Target, a PTS EIIA type-1 domain-containing protein from Rothia (possibly a single domain of it): MFKRTRTPNHNHTATLLSPVTGDLVSLSKVPDLLHARRVLGPGVAIAPEDGLFVAPLDGVVRTSPRTPHAYWIRSEDTLAGAPLEILVLVGTDSSRAQGPAVTPLVADGQRVAAGQPLCRADLEILEAQASSTLSPVVITVCPEGTAINLGTAHATAGSTPLARLTAT

Starting minibinder, 65 residues: MLSEEETAAKFVKLLKKLRKEVKKQGTKFTDKELEERVEDAFKGKAEESTINFYIDIATFRFKEQ

The two are predicted to dock like this:
């Protein structure tokens, strides 16, 4: 019987899959200055068509009950020998929403595979109560000098490459 | 209440200060210490949702894993 063994590797490229289905929107158009000015890192936003959010890469998720709209995924595979971390935000200022606008489907510290569900968002609640449904995907940790090639147009959750990272 | 721009700028300064403490002094922060630092900087000056998000940034960035 053949059994696949997962071993960390020292890749120089990584591909991020879109966490949600929708149109890609420049991060500069997000109505939050922290993200519009890329304080946490470069990235892109998606205008979601539905509320299923999935992991953009294999990794370990960090989340908190006080911020159920934020999912930090640290890759277990390094990029050019260095850590890679992605932040998926459900909406913009979505913690202002009353009631369960975002329902987590993963626990803090859980290992996830690319395409694995992270949470379900109620887009009607977010549209009514958050600043925007625009959902940033931010590269918060990557090797210095990494080239980031963002996708364009429309993405399907867990299928469409959102970004290709190339370390030198 | 701080403006959105003042809030973001103040948080960037806090992140730089915390980074210096880790690198130069070998400080290892607990989650509670990081929460207190963010609250001290922003309580009464920013919305609770912003403070909660900033606490998450600080705790996930500066706590050794």
């Amino acid at each position: 019987m053949f059994k696949r063994t997962r071993t960390p590797n020292h890749n120089h490229t990584a591909t991020l899959l879109s966490p949600v289905t929708g149109d890609l929107v420049s991060l500069s158009k997000v109505p939050d200055l922290l993200h519009a000015r890329r304080v946490l890192g470069p990235g892109v936003a998606i205008a979601p068509e539905d509320g299923l959010f999935v992991a953009p890469l294999d990794g370990v998720v960090r989340t908190s009950p006080r911020t159920p709209h934020a999912y930090w995924i640290r890759s277990e595979d390094t990029l050019a020998g260095a850590p890679l971390e992605i932040l998926v935000l459900v909406g913009t200022d979505s913690s202002r929403a009353q009631g369960p606008a975002v329902t987590p489907l993963v626990a803090d510290g859980q290992r996830v595979a690319a395409g694995q569900p992270l949470c379900r968002a109620d887009l009607e609640i977010l549209e009514a109560q958050a600043s925007s449904t625009l959902s940033p995907v931010v590269i918060t940790v990557c090797p210095e000098g990494t080239a980031i090639n963002l996708g364009t147009a429309h993405a399907t959750a867990g299928s469409t490459p959102l970004a290709r990272l190339t370390a030198t | 209440m701080l403006s959105e721009e003042e809030t973001a700028a103040k948080f960037v300064k806090l992140l730089k200060k915390l980074r210096k403490e880790v690198k130069k002094q070998g400080t290892k922060f607990t989650d509670k210490e990081l929460e207190e630092r963010v609250e001290d900087a922003f309580k009464g000056k920013a919305e609770e949702s912003t403070i909660n998000f900033y606490i998450d940034i600080a705790t996930f960035r500066f706590k050794e894993q």

The target site is a hydrophobic patch (L33, L34, V39, L40, W72, L89) accompanied by H35 and arginines R37, R62, R66 and R96. Binder helix 1 lies against target L33, R37 and V39, while helix 3 covers much of the rest. All structures and binding effects here are computational predictions, with no experimental measurements behind them. Mutations are always in the binder, and each design is built on and compared with the best so far, called the template.

## Design 1: E47N, R61Y

Loop residue E47 only grazes target R96, as R61 in helix 3 does target T140. Predicted affinity drops sharply, and the model cannot place the binder reliably. Such faint contacts do not explain the loss.

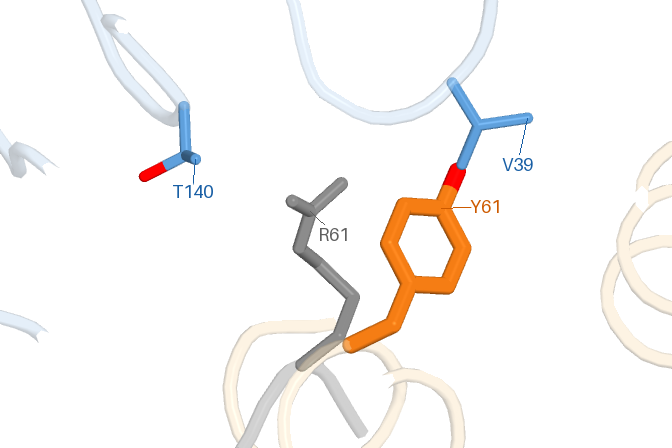
R61Y near target V39 and T140, with the old side chain gray, the new one orange and target residues blue. Throughout, dashed lines are the polar contacts of just the one model drawn; only those that persist from model to model count as bonds in the text.

## Design 2: N52Y, Y54M, F60Y

In helix 3, N52 rests on target R66, Y54 on target L34, and F60 on target R62 and W72. The design ranks lower and has no dependable binding mode. Three packing residues change together, so any of them could be responsible.

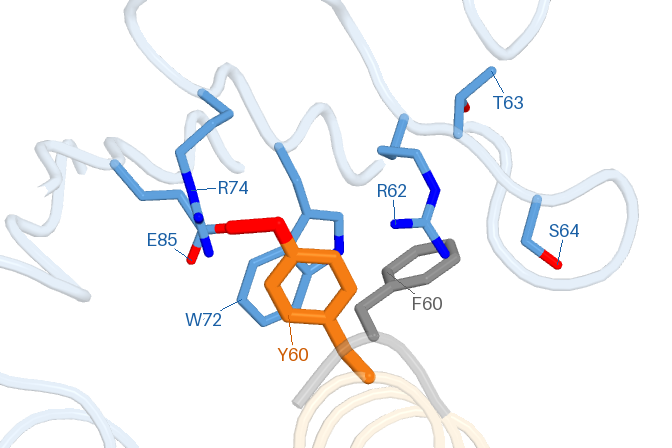
F60Y among target R62, S64, W72 and E85.

## Design 3: S49F, F53Y

Also in helix 3, S49 hardly reaches target S95, while F53 sits against target H35 and L89. Predicted affinity increases, and this becomes the template. F49 now covers target H69, D93 and S95, and Y53 hydrogen-bonds to target H35 while contacting T67 and L89. The gain may come from the extra buried surface, the new hydroxyl, or both.

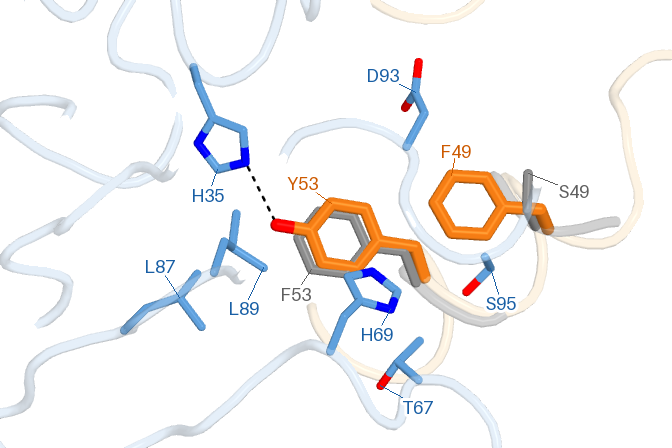
S49F and F53Y with target H35, T67, H69, L89, D93 and S95.

## Design 4: I57Q

I57 in helix 3 nestles against target L40 and W72. With glutamine there, the design is far less likely to bind, by the model, and no convincing complex forms. Burying a polar amide against these hydrophobic residues probably costs hydrogen bonds to water that nothing replaces.

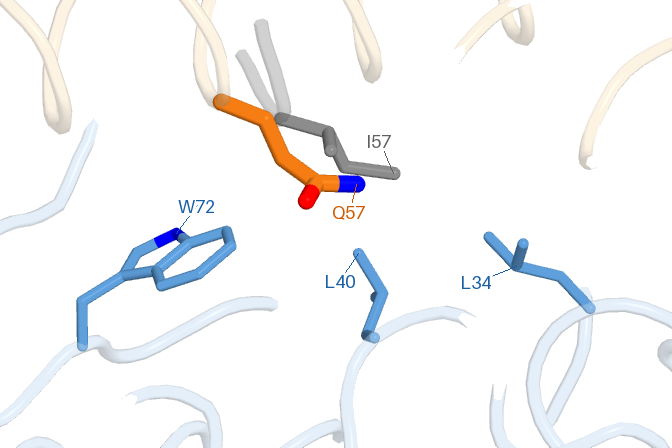
I57Q beside target L34, L40 and W72.

## Design 5: L15M, Y53T, F60Y

L15 in helix 1 brushes target V39, Y53 bonds to target H35, and F60 lies on target R62 and W72. The result ranks far lower, with its placement uncertain. Threonine is probably too short to stand in for Y53, though F60Y also appears in the lower-ranked design 2.

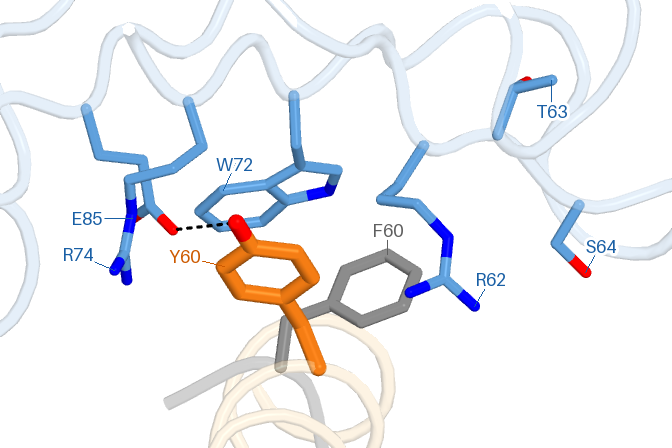
F60Y facing target R62, W72, R74 and E85.

## Design 6: E4Q, V12A, I55T

V12 in helix 1 contacts target V39, while E4 and I55 only skim target L33 and R66, respectively. Predicted affinity falls steeply, and the model settles on no clear pose. Trimming V12 may remove useful hydrophobic packing, but its effect is not isolated.

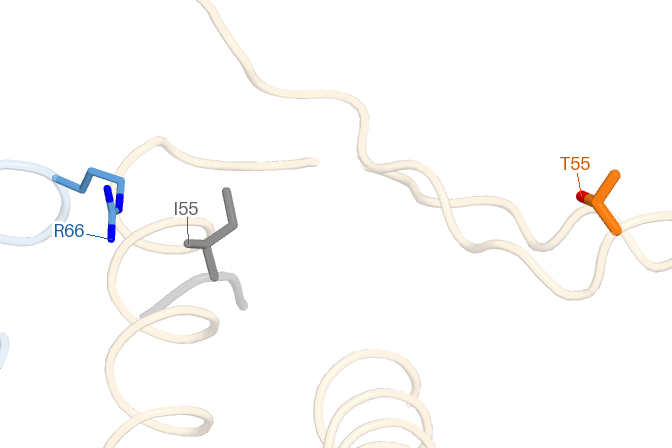
I55T near target R66, with the variant laid onto the template's pose.

## Design 7: E4Q, A9D, F60R

In helix 1, E4 lightly touches target L33 and A9 has no stable partner; F60 leans on target R62 and W72. This design ranks higher and becomes the template. Q4 hydrogen-bonds to the backbone of target P31, and D9 forms a salt bridge with target R37. R60 keeps the old packing despite the like charge of target R62, while binder D56 trades its salt bridge with target R66 for a hydrogen bond to target W72. The new polar contacts on helix 1 are a plausible source of the gain.

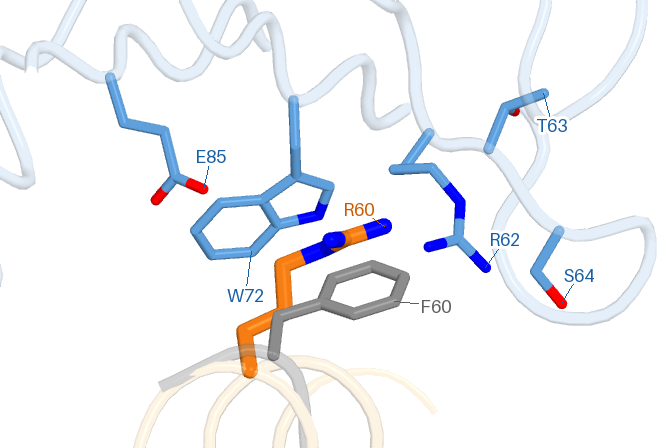
F60R alongside target R62, W72 and E85.

## Design 8: F49N, Y53S

F49 spreads over target D93, S95 and R96, and Y53 engages target H35 and L89. By the model, binding becomes much less likely, with no trustworthy pose. Small polar side chains presumably cannot cover the surface that the two rings bury.

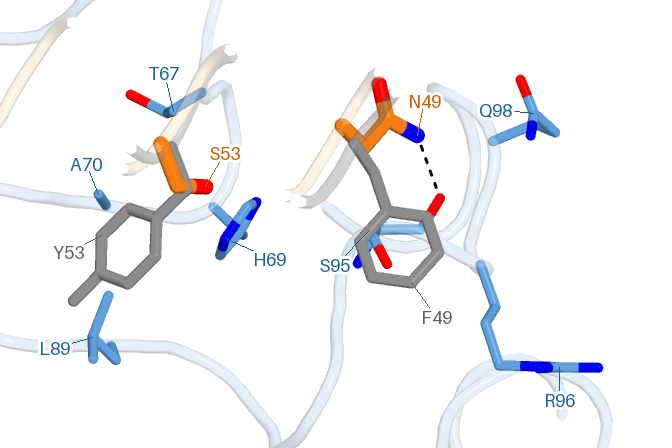
F49N and Y53S with target T67, H69, L89, S95 and R96.

## Design 9: V12L, F49L, Y53F

V12 meets target V39, F49 covers target D93, S95 and R96, and Y53 bonds to target H35. Predicted affinity decreases greatly. L12 adds target R38, L49 retains only target S95, and F53 contacts target L40, T67, L87 and L89 without the hydrogen bond. Binder E5 and D9 lose their salt bridges to target R37, with D9 switching to target R38. Even conservative changes, taken together, seem to shift the fit of both helices.

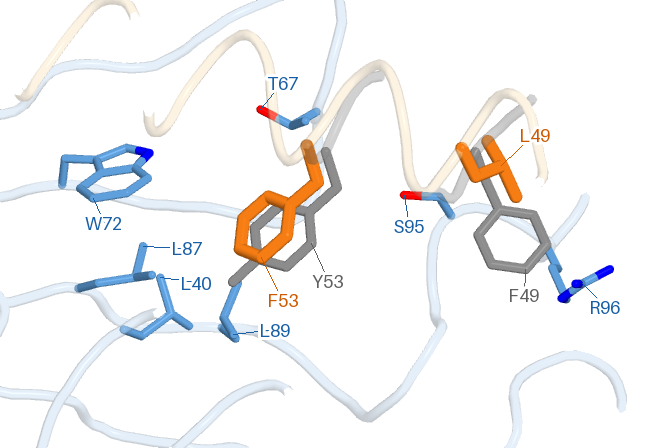
F49L and Y53F near target L40, T67, L87, L89 and S95.

## Design 10: F49H, N52A, I57M

F49 lies across target D93, S95 and R96, N52 on target R66, and I57 on target L40 and W72. The design ranks below the template. H49 hydrogen-bonds to target S95 but loses D93, A52 still touches target R66, and M57 additionally reaches target L34. The contacts give no clear cause, though histidine does offer less hydrophobic surface than phenylalanine.

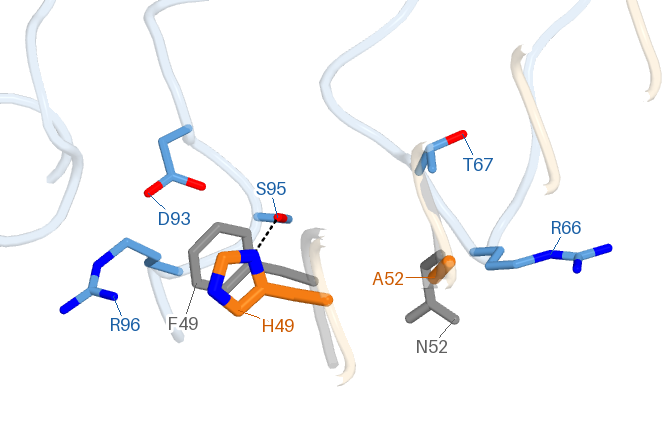
F49H and N52A with target R66, D93, S95 and R96.

## Design 11: Q4E, E5Q, Y53D

Q4 bonds to the target P31 backbone, E5 pairs with target R37, and Y53 contacts target H35 and L89. The model finds this design far less likely to bind and cannot dock it with confidence. A carboxylate facing hydrophobic surface is a likely penalty, and neutralizing E5 may add to it.

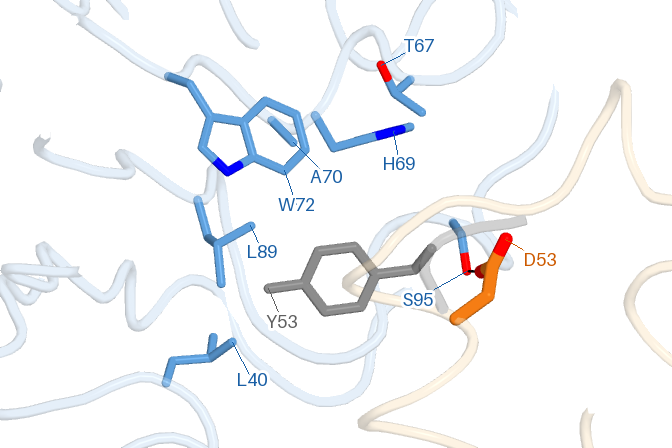
Y53D amid target L40, T67, W72 and L89.

## Design 12: R60F

R60 rests on target W72 and the like-charged R62. Restoring phenylalanine leaves predicted affinity essentially unchanged, so the template keeps R60. F60 touches the same pair, and binder D56 regains its salt bridge with target R66 and bonds to target S64 instead of W72. This suggests that design 7 owes its gain to E4Q, A9D or both.

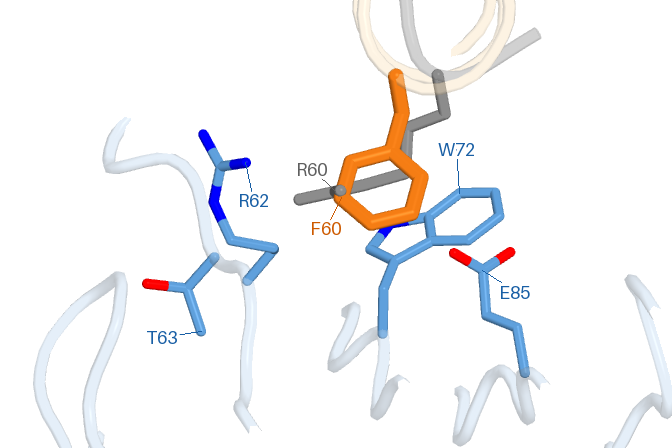
R60F against target R62 and W72.

## Design 13: F49I, Y53E, R61V

F49 covers the target around S95, Y53 meets target H35 and L89, and R61 contacts target L40 in this template. The ranking drops a long way, and no reliable complex emerges. Losing both rings while bringing a charge toward target L89 is a probable cause.

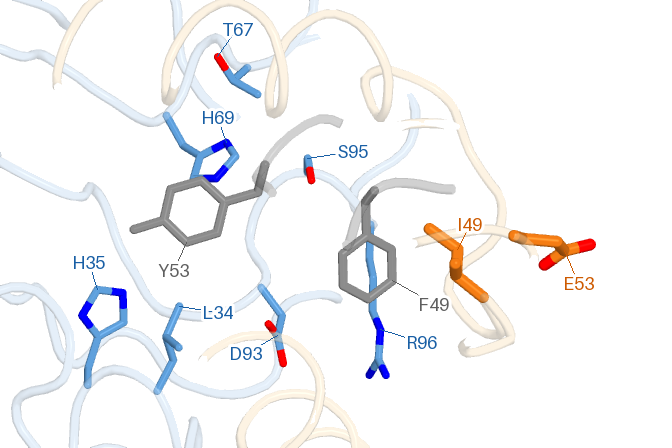
F49I and Y53E, laid onto the template's pose, near target L34, H35, D93, S95 and R96.

## Design 14: F11M, I57Y

F11 in helix 1 sits on target L34, and I57 on target L40 and W72. Predicted affinity is much lower, with the binder's position unresolved. Tyrosine may be too bulky for position 57, although losing the F11 ring could also matter.

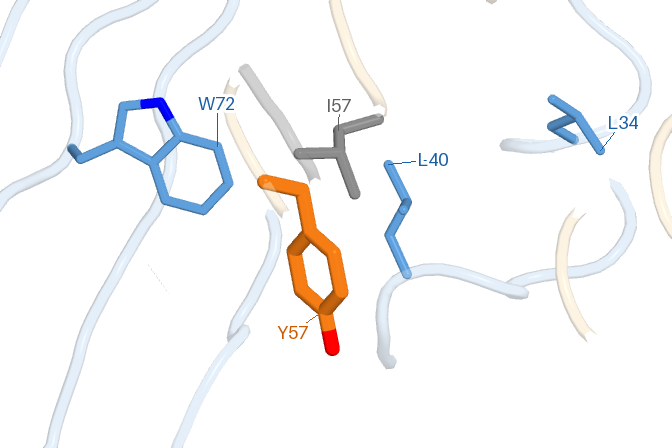
I57Y beside target L34, L40 and W72.

## Design 15: E5Q, V12L, F49W

E5 touches target L33 and pairs with target R37, V12 meets target V39, and F49 spans target D93, S95 and R96. This combination ranks far lower. Q5 keeps its packing but loses the salt bridge, L12 stays on target V39, and W49 loses target R96. Binder D56 also switches from target W72 to R66. The lost R37 and R96 contacts may contribute, as may V12L, which design 9 shares.

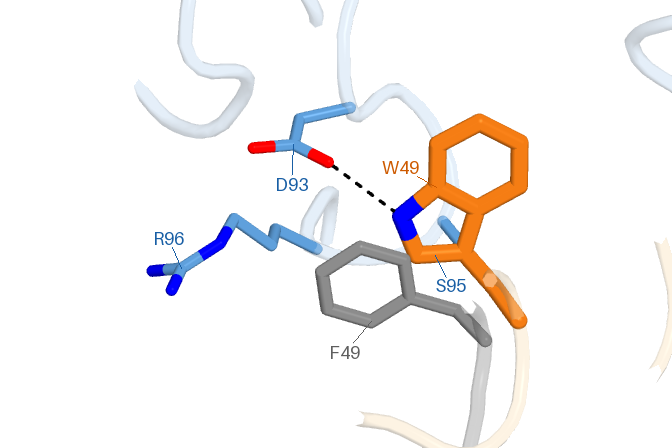
F49W over target D93, S95 and R96.

## Design 16: I57E, R60E

I57 and R60 both contact target W72, along with target L40 and R62, respectively. Binding is far less likely, by the model, which finds no settled pose. E60 could in principle pair with target R62, but burying a charge at 57 probably outweighs that, consistent with I57Q.

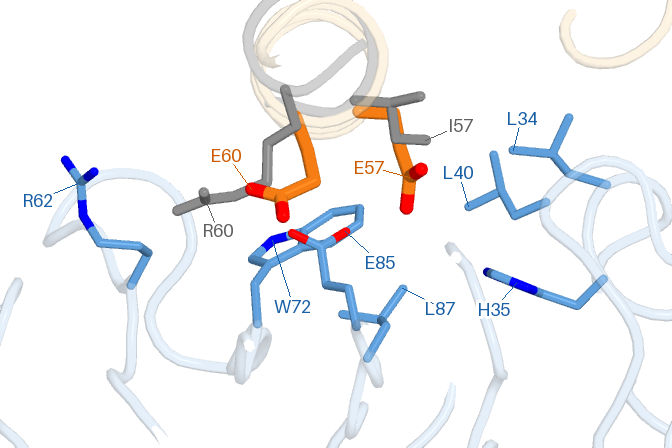
I57E and R60E, laid onto the template's pose, with target L40, R62, W72 and E85.

## Design 17: I57V

This mutation takes one carbon off the side chain facing target L40 and W72. Predicted affinity rises, making this the template. V57 keeps both contacts, and binder A8 now reaches target L33. The smaller, still hydrophobic residue may let the binder seat more closely.

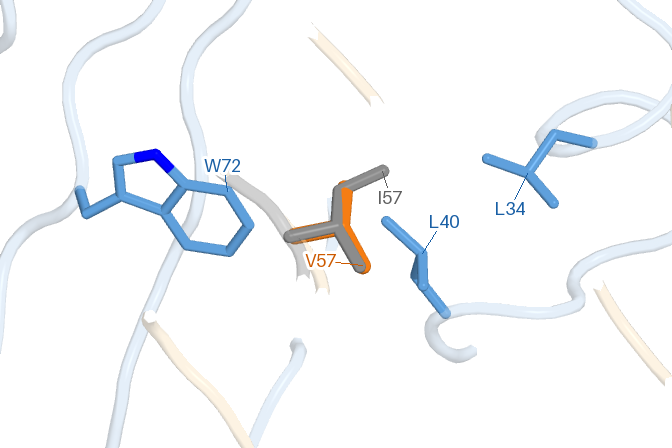
I57V next to target L34, L40 and W72.

## Design 18: A8V, K20Y, D31E

A8 touches target L33, while binder K20 (helix 1) and D31 (helix 2) make no lasting target contact. The design ranks higher, and all three mutations are carried forward. V8 spans target L33 and L34, Y20 stays off the interface, and E31 just reaches target R66. Binder Q4 gains a hydrogen bond to the target L33 backbone, and Y53 gains contact with target L34. Fuller packing around V8 is plausible as the reason, but the other mutations may help too.

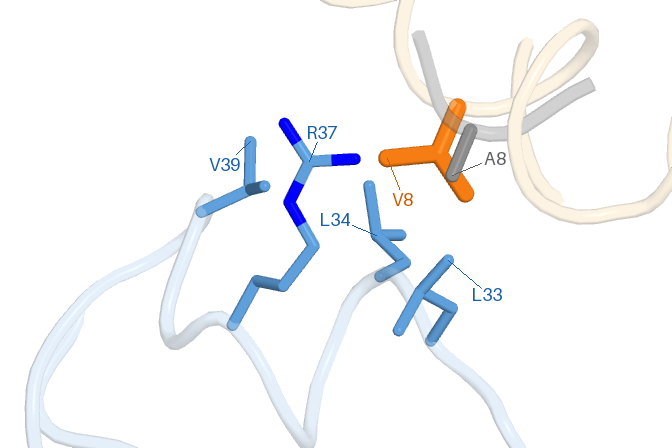
A8V with target L33, L34, R37 and V39.

## Design 19: Y53I, R60I

Y53 fits against target L34, H35 and L89, and R60 against target R62 and W72. A large decrease in predicted affinity follows, with no well-defined pose. Isoleucine lacks the reach and hydroxyl of Y53, and may also be too short at 60.

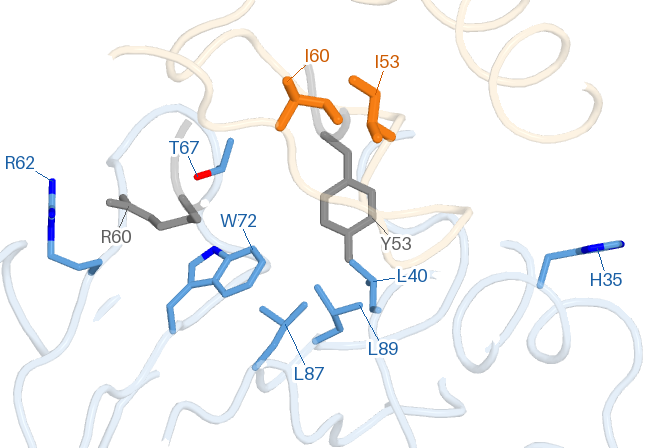
Y53I and R60I near target H35, R62, W72 and L89.

## What the predictions favor

Design 18 is the overall best and ranks far above the start: MLSQEETVDKFVKLLKKLRYEVKKQGTKFTEKELEERVEDAFKGKAEEFTINYYIDVATRRFKEQ

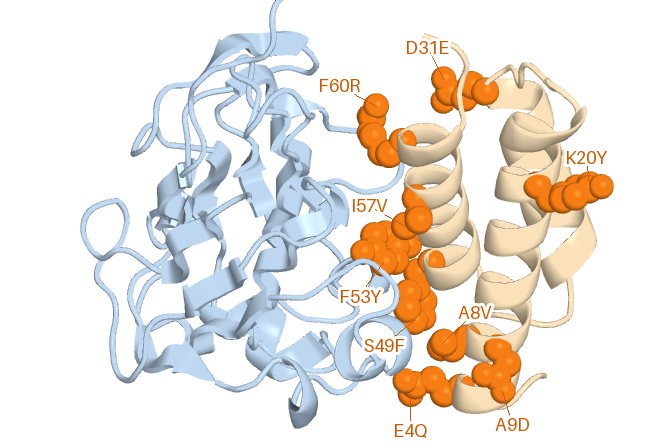
The final complex, with the target pale blue, the binder pale orange and side chains that differ from the start as orange spheres.

The predictions favor a helix 3 with phenylalanine at 49, covering target D93, S95 and R96, and tyrosine at 53, joining packing on target L34 and L89 to a hydrogen bond with target H35. Every design replacing either ranks lower, though always with other mutations present. Position 57 has the most direct evidence: against target L40 and W72, valine ranks above isoleucine, and glutamine far below. Position 60 accepts arginine or phenylalanine, and the unmutated D56 hydrogen-bonds to target T67 and W72.

On helix 1, the favored design lays hydrophobic V8, F11 and V12 over target L33, L34 and V39, with Q4 bonding to the target backbone. Around this core, acidic binder residues D9, E35 and E47 pair with target R37, R66 and R96, respectively.

The predictions argue against polar, charged or bulky residues at 57, small or acidic ones at 53, and losing the ring at 49 or 53. More tentatively, they also disfavor resizing V12 or neutralizing E5.